Interviewer: The target is a DUF2089 domain-containing protein from Thermotogaceae: MEMSSKCPLCGGNVVVTSFKCTECGSKVEGQFTLNEFSSLSKQDLDFLREYLKNRGNLTKVAEKLGISYPTAHSYFNRLLRNLGYISSEEEKERVSSISEVLNKLESGEYDFSMALSILKKEVRGK

The starting minibinder is: NDEDEIRVLMEIIVMLAEARGNLKRAKRLMRILMMFVRELMKDASPEHRREIEDLAKEAEEIMKDIMANQ

Here is the predicted structure of the unmutated complex.
């Protein structure tokens, strides 16, 4: 049974107070925290495994899972949020920034070359 | 470069998929996406052209689904 970093009663974070080495049999006592990967749901962990097996190629992950690319991208963002690597506010800010560039392209304030240059910078920065 | 262009297209496609339930916004995003496809195709290598075409096809499928659910 895999250990979770979440308390089964309240969902709070747990601390490991002891463990036993399977090789030498030593029991170690203390206060040990679990890393962010231990709190992933089965679905997020399974997605992460596919992501790594495909060397970060979301198109191949989407193909293997039988889902659309936007869905795979959404699952990847959920994984990043659940690991604490990005926030919902950072995602909203990124979408808002892209939307602003697209608005300026439609209004004629930006030509295609300028809009593309700015958008390339936005996607590269992540 | 070619990877950055693909990433830009992917971002717009994700925005299109998230526009389910808002046909006006979806139509706008689809028009913008197809403009990017046309412009990027002008100088695309055969390999890059195929990548762009695959993304355009996925966007068309998303748009068809949005239209069918009106």
């Amino acid at each position: 049974m895999e250990m979770s970093s979440k308390c089964p009663l309240c969902g709070g974070n747990v601390v490991v107070t002891s463990f036993k080495c399977t090789e030498c049999g030593s029991k170690v006592e203390g206060q040990f925290t679990l890393n962010e990967f231990s709190s992933l749901s089965k679905q997020d962990l399974d997605f992460l495994r596919e992501y790594l097996k495909n060397r970060g190629n979301l198109t191949k992950v989407a193909e293997k899972l039988g889902i659309s690319y936007p869905t795979a991208h959404s699952y990847f963002n959920r994984l990043l949020r659940n690991l604490g690597y990005i926030s919902s506010e950072e995602e909203k800010e990124r979408v808002s920034s892209i939307s602003e560039v697209l608005n300026k392209l439609e209004s004629g304030e930006y030509d295609f070359s300028m809009a593309l240059s700015i958008l390339k910078k936005e996607v590269r920065g992540k | 470069n070619d990877e950055d262009e693909i990433r830009v297209l992917m971002e717009i496609i994700v925005m299109l998929a998230e526009a389910r339930g808002n046909l006006k916004r979806a139509k706008r995003l689809m028009r913008i996406l197809m403009m990017f496809v046309r412009e990027l195709m002008k100088d695309a290598s055969p390999e890059h052209r195929r990548e762009i075409e695959d993304l355009a096809k996925e966007a068309e499928e998303i748009m068809k689904d949005i239209m069918a659910n009106q």

Designer: All structures and binding outcomes here are computed predictions, not laboratory measurements.

Interviewer: What does p.Val8Trp in the binder do to complex formation?

Designer: Complex formation is predicted to be disfavoured, so the start remains the reference, our best design so far. Val8, in helix 1, sits against the target's Leu116, Leu119, Lys120 and Val123. Tryptophan reaches target Ile98 but leaves Val123, the pose shifts, and binder Asp4 loses its salt bridge to target Arg124. The ring is probably too bulky here.

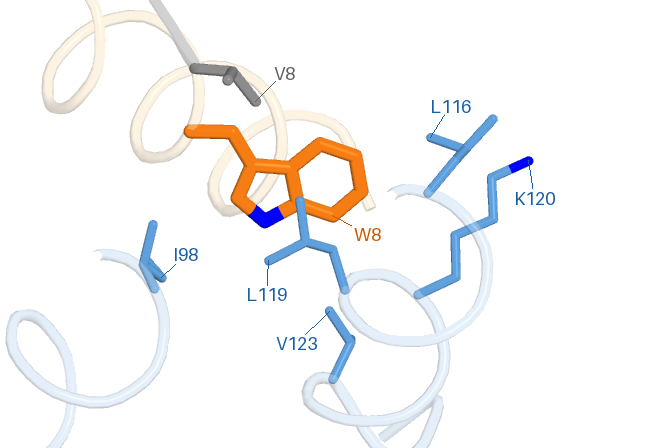
The p.Val8Trp site, with the old side chain gray, the new one orange, and target Ile98, Leu116, Leu119, Lys120 and Val123 blue. Throughout, dashed lines are the polar contacts of just the one model drawn; only those that persist from model to model count as bonds in the text.

Interviewer: Does p.Met10Leu + p.Arg28Asn + p.Glu39Leu weaken binding?

Designer: Yes, predicted binding falls sharply. In the reference, binder Met10 touches target Tyr69, Glu39 meets target Phe112, and Arg28 makes a hydrogen bond to target Asn103 and a salt bridge to Glu106. Short, neutral asparagine cannot keep that bridge, but the mutant has no reliable pose, and I cannot single out one change.

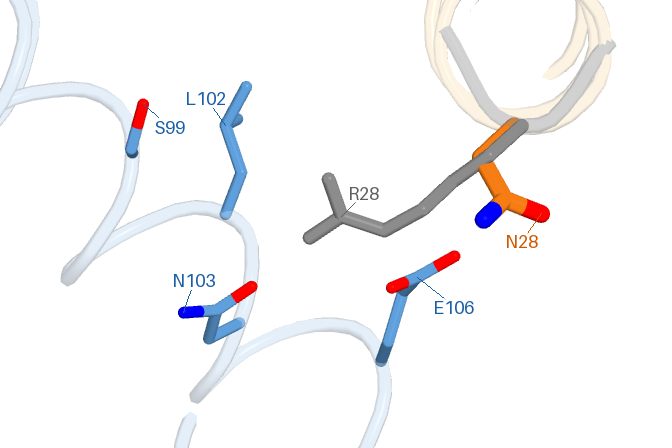
The p.Arg28Asn change overlaid on the reference pose, with target Ser99, Leu102, Asn103 and Glu106.

Interviewer: Is p.Met10Ala + p.Ala17Leu a gain, a loss or a wash?

Designer: A predicted wash, so neither is kept. Alanine at 10 still reaches target Tyr69, while leucine at 17 loses alanine's contact with target Pro70, which binder Leu55 now touches. Methionine's length seems dispensable.

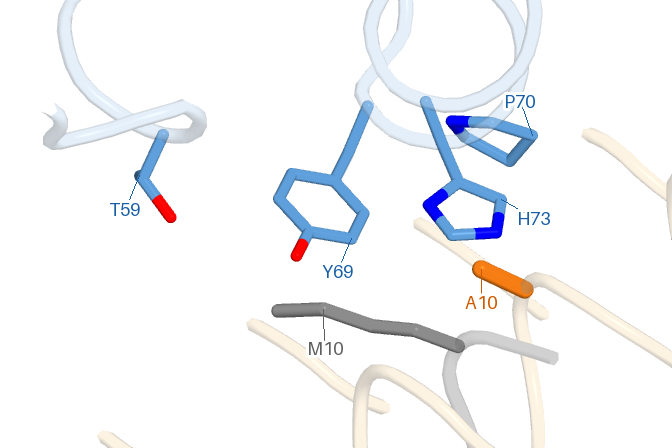
The p.Met10Ala site with target Thr59, Tyr69, Pro70 and His73.

Interviewer: Could p.Met10Trp + p.Glu11Gln + p.Ile13Trp cost the binder some grip?

Designer: No, the modelled grip stays about as before, and the reference stands. Gln11 gives up the salt bridge to target Arg94 but stays against Ile98. Trp10 only grazes target Tyr69, and Trp13 finds no steady partner. A new bridge from binder Asp2 to target Lys120 may compensate.

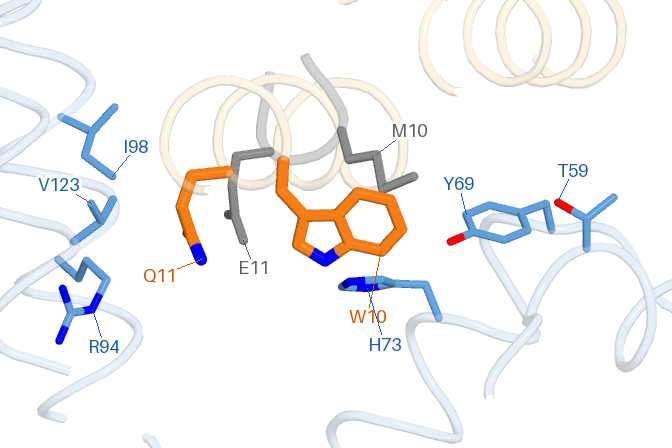
The p.Glu11Gln and p.Met10Trp sites with target Tyr69, His73, Arg94 and Ile98.

Interviewer: What is the prediction for p.Glu58Asp?

Designer: Complex formation is expected to be essentially unaffected, so glutamate stays. From helix 3, Glu58 hydrogen-bonds to the backbone of target Tyr69. The shorter aspartate loses that bond and rests against target Ser68 and Pro70, suggesting the bond is not essential.

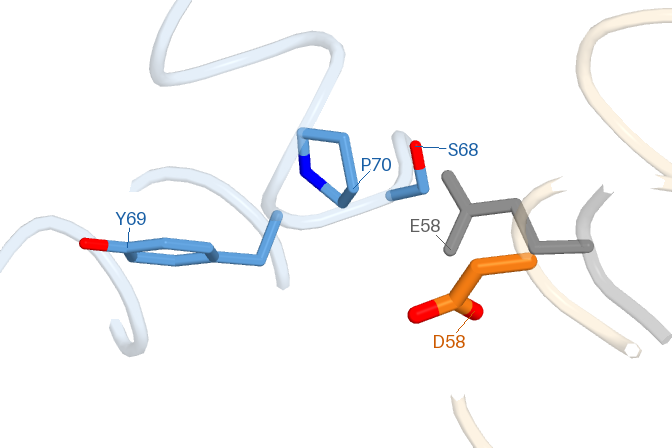
The p.Glu58Asp site with target Ser68, Tyr69 and Pro70.

Interviewer: Does p.Glu18Gln weaken binding?

Designer: No, it strengthens predicted binding, and this mutant becomes the reference. It removes a negative charge from helix 1, yet neither residue has a steady target contact. Elsewhere, binder Met10 gains target Leu58 and Thr59, and binder Glu11 hydrogen-bonds to target His73. The benefit looks indirect, with no local contact to explain it.

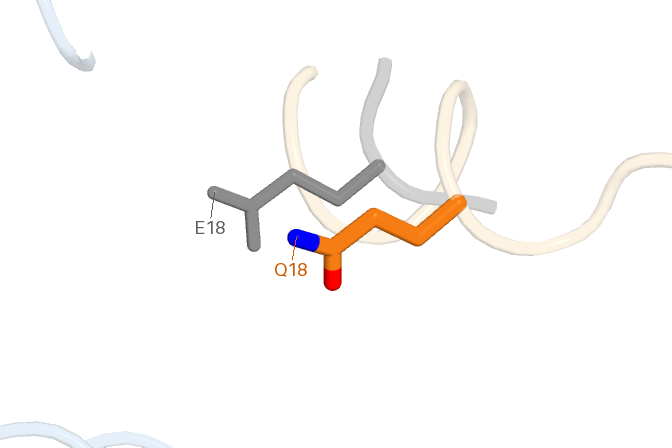
The p.Glu18Gln site, with no target residue near enough to draw.

Interviewer: Gain, loss or wash for p.Ile32Lys + p.Arg50Lys + p.Leu55Asp?

Designer: A large predicted loss, and all are dropped. In the reference, Ile32 in helix 2 lies against target Leu102 and Glu106. In helix 3, Leu55 meets target Thr59 and Tyr69, while Arg50 just brushes target Glu63. Putting charges at two hydrophobic contacts is a plausible cause, though the mutant cannot be placed with confidence.

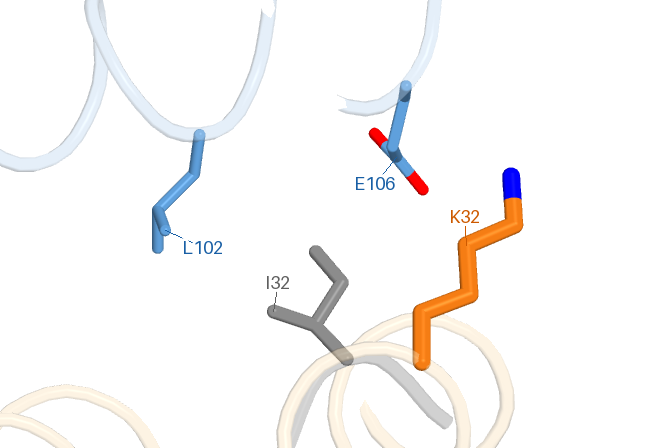
The p.Ile32Lys change overlaid on the reference pose, with target Leu102 and Glu106.

Interviewer: Could p.Glu3Thr + p.Asp4Gln + p.Met10Gln loosen the grip?

Designer: Yes, the modelled grip loosens, so the reference holds. Position 3 hardly touches the target to begin with. Gln4 trades aspartate's bridge to target Arg124 for contact with Val123, Gln10 loses target Leu58 and Thr59, and the binder shifts. Both the lost charge and the lost hydrophobic packing could contribute.

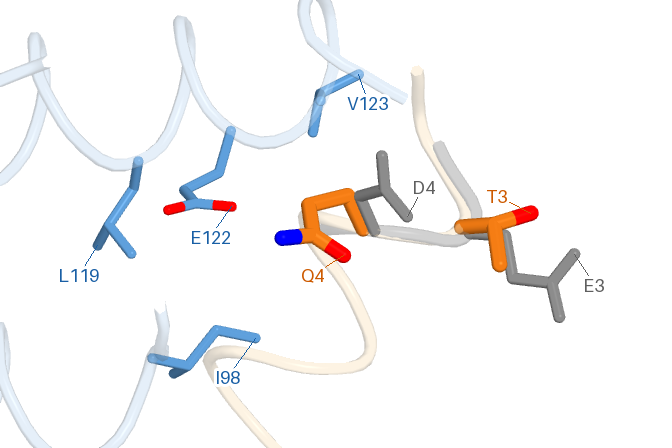
The p.Asp4Gln and p.Glu3Thr sites, with the old binder overlaid on the new pose beside target Ile98, Leu119, Glu122 and Val123.

Interviewer: How does p.Glu58Met + p.Met67Glu affect complex formation?

Designer: It is predicted to make little difference, and is not carried forward. Glu58 touches target Ser68, Tyr69 and Pro70, whereas methionine keeps only Tyr69. Position 67 has no steady partner either way. Binder Glu5 gains a bridge to target Lys120 as Glu11 loses its bond to target His73, perhaps an even trade.

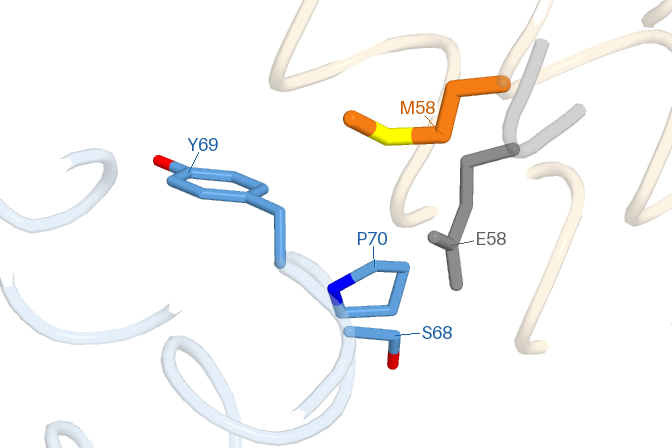
The p.Glu58Met site with target Ser68, Tyr69 and Pro70.

Interviewer: Is binding weaker with p.Met10Leu + p.Phe36Ile + p.Asp43Thr?

Designer: No, it is predicted to be stronger, making this the new reference. Leu10 meets target Tyr69 in place of Leu58 and Thr59. In helix 2, the smaller Ile36 keeps target Leu105 and Phe112 but releases Leu102 and Leu119. Position 43 makes no lasting contact before or after. Binder Val14 and Met15 gain target Tyr69 and Ile98 respectively, so the helices may settle better, but the credit belongs to the set.

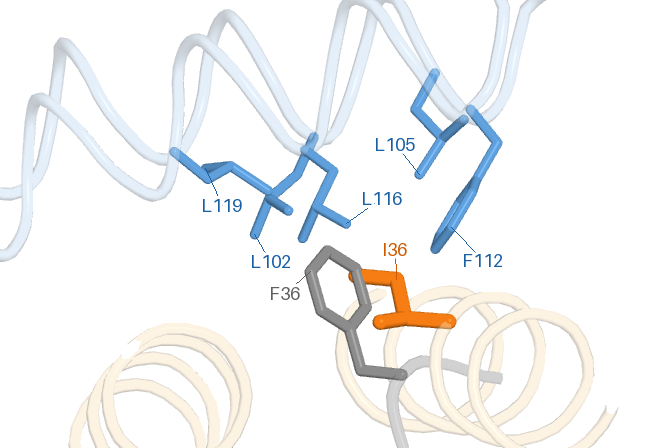
The p.Phe36Ile site with target Leu102, Leu105, Phe112, Leu116 and Leu119.

Interviewer: A quick check on p.Asp4Glu: gain, loss or wash?

Designer: A wash in the prediction, so Asp4 stays. Both acids lie against target Lys120 and pair with Arg124. Those long, flexible partners can probably accommodate the extra carbon.

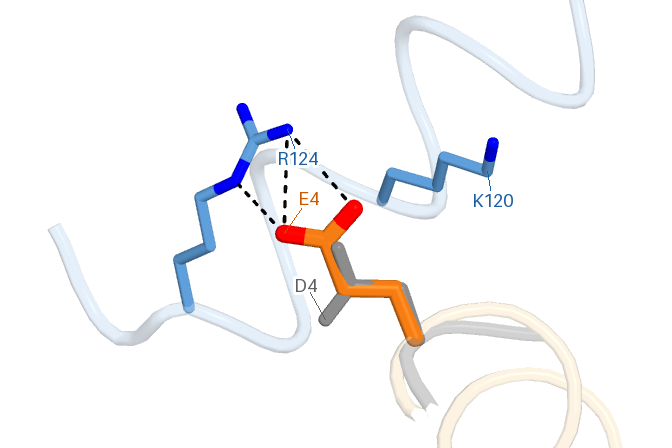
The p.Asp4Glu site with target Lys120 and Arg124.

Interviewer: Might p.Arg7Gln + p.Glu58Met cost some grip?

Designer: No, the computed grip tightens, and this becomes the reference. Gln7 keeps arginine's contact with target Val123, Met58 rests on target Tyr69, which glutamate only skims in the previous reference, and binder Glu5 gains a bridge to target Lys120. Shedding a positive charge near the target's basic residues may help. Methionine at 58 brings no gain in its earlier pairing, but that background differs, so neither change is isolated.

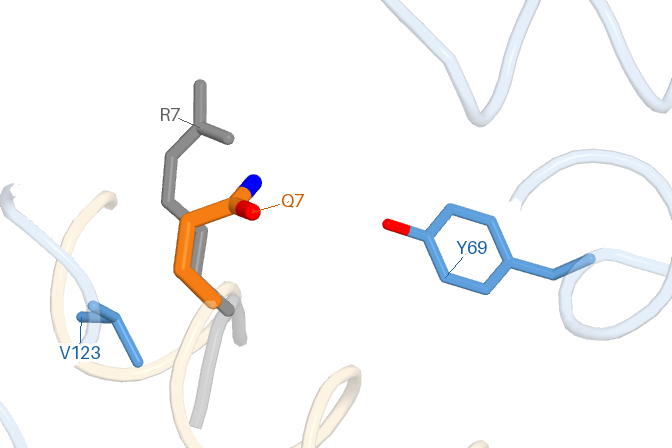
The p.Arg7Gln site with target Tyr69 and Val123.

Interviewer: Does p.Leu10Tyr + p.Glu39Trp weaken binding?

Designer: Yes, it is predicted to, and both are discarded. Tyr10 keeps target Tyr69 and adds a hydrogen bond to Thr59, while Trp39 keeps target Phe112 and adds Leu116. However, binder Ile36 and Leu40 both lose Phe112, even as binder Met35 gains it. The big rings may make their contacts at their neighbours' expense.

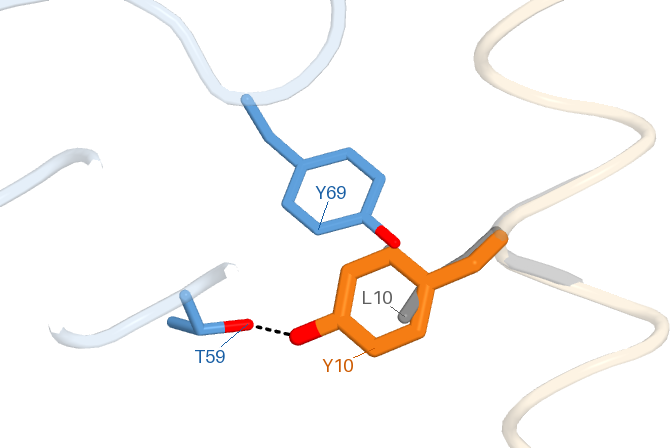
The p.Leu10Tyr site with target Thr59 and Tyr69.

Interviewer: What should p.Val8Ile + p.Met15Val do to complex formation?

Designer: It is predicted to leave it much the same, so the reference stays. Ile8 keeps valine's partners. Met15 lies against target Ile98, Ser99 and Leu102, whereas the shorter Val15 scarcely reaches that helix. New contact between binder Leu40 and target Leu116 may offset this.

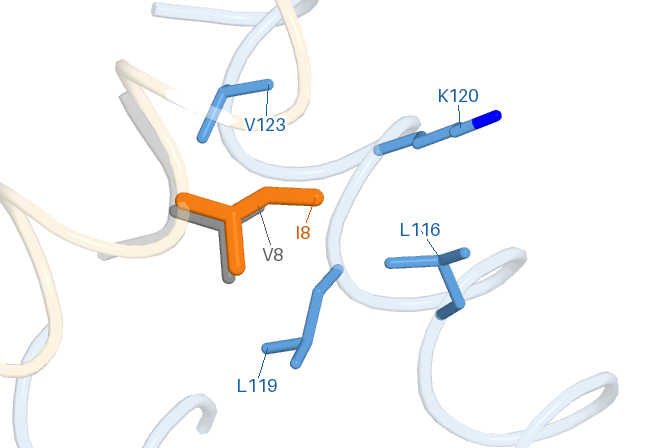
The p.Val8Ile site with target Leu116, Leu119, Lys120 and Val123.

Interviewer: And p.Arg25Glu + p.Lys27Arg: gain, loss or wash?

Designer: A computed wash, and neither is adopted. Reversing the charge at 25, in helix 2, removes a hydrogen bond to target Ser99, while position 27 has no stable contact in either form. That bond appears to contribute little.

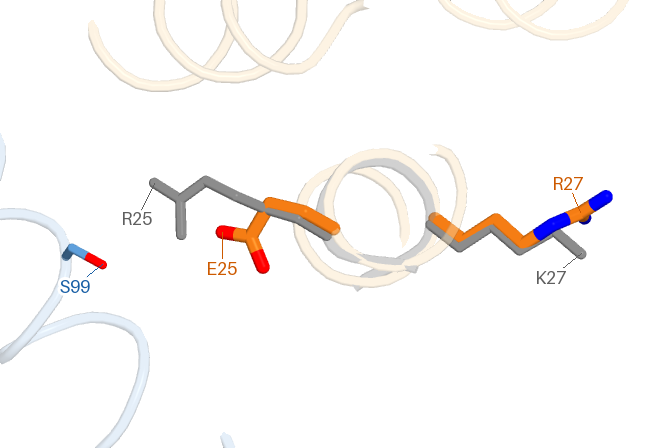
The p.Arg25Glu and p.Lys27Arg sites with target Ser99.

Interviewer: Could p.Val8Ile alone loosen the grip?

Designer: No, the predicted grip is about the same, and Val8 stays. Either residue touches target Leu119, Lys120 and Val123. The site seems to have room for one more carbon, though not for tryptophan's rings.

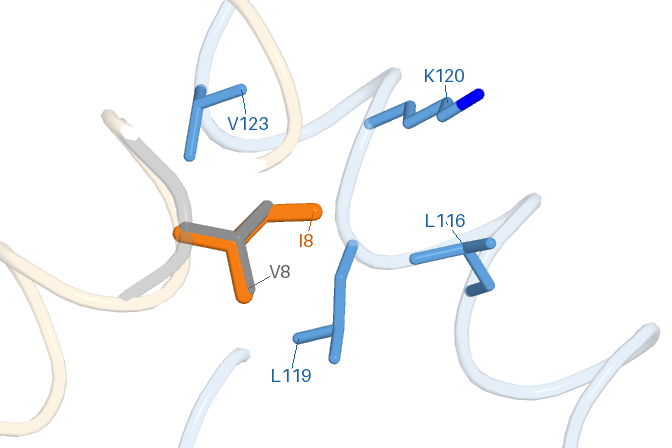
The lone p.Val8Ile change with target Leu116, Leu119, Lys120 and Val123.

Interviewer: Which design comes out best overall?

Designer: The one carrying p.Arg7Gln + p.Met10Leu + p.Glu18Gln + p.Phe36Ile + p.Asp43Thr + p.Glu58Met. It is predicted to bind far better than the start, with a confidently modelled interface. Its sequence is: NDEDEIQVLLEIIVMLAQARGNLKRAKRLMRILMMIVRELMKTASPEHRREIEDLAKMAEEIMKDIMANQ

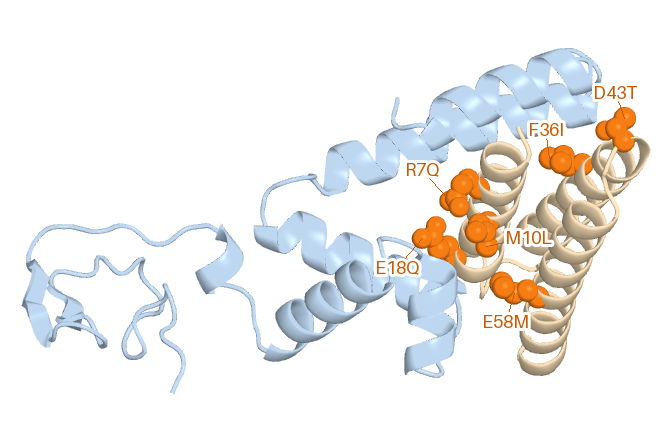
The final complex, with the target pale blue, the binder pale orange, and side chains that differ from the start as orange spheres.

Interviewer: So what does this target want from a binder?

Designer: The predictions favour moderately sized hydrophobic side chains on two target patches. Binder Val8, Ile12, Met15, Ile32, Ile36 and Leu40 cover the helical surface from target Ile98 to Val123. Binder Leu10, Val14, Ala17, Met58 and Ile62 gather around target Tyr69, Pro70 and His73.

Around these, the favoured design pairs acids at 4, 5 and 11 with target Arg124, Lys120 and Arg94, and arginines at 28 and 31 with target Glu106. Either acid serves at 4, and the bridge at 11 looks replaceable. Neutral glutamine is favoured at 18 and, alongside Met58, at 7.

The predictions argue against tryptophan at 8. Less certainly, because those changes come in groups, they discourage charges at 32 and 55, removing the charge at 4 or 28, and large aromatics at 10 and 39 together.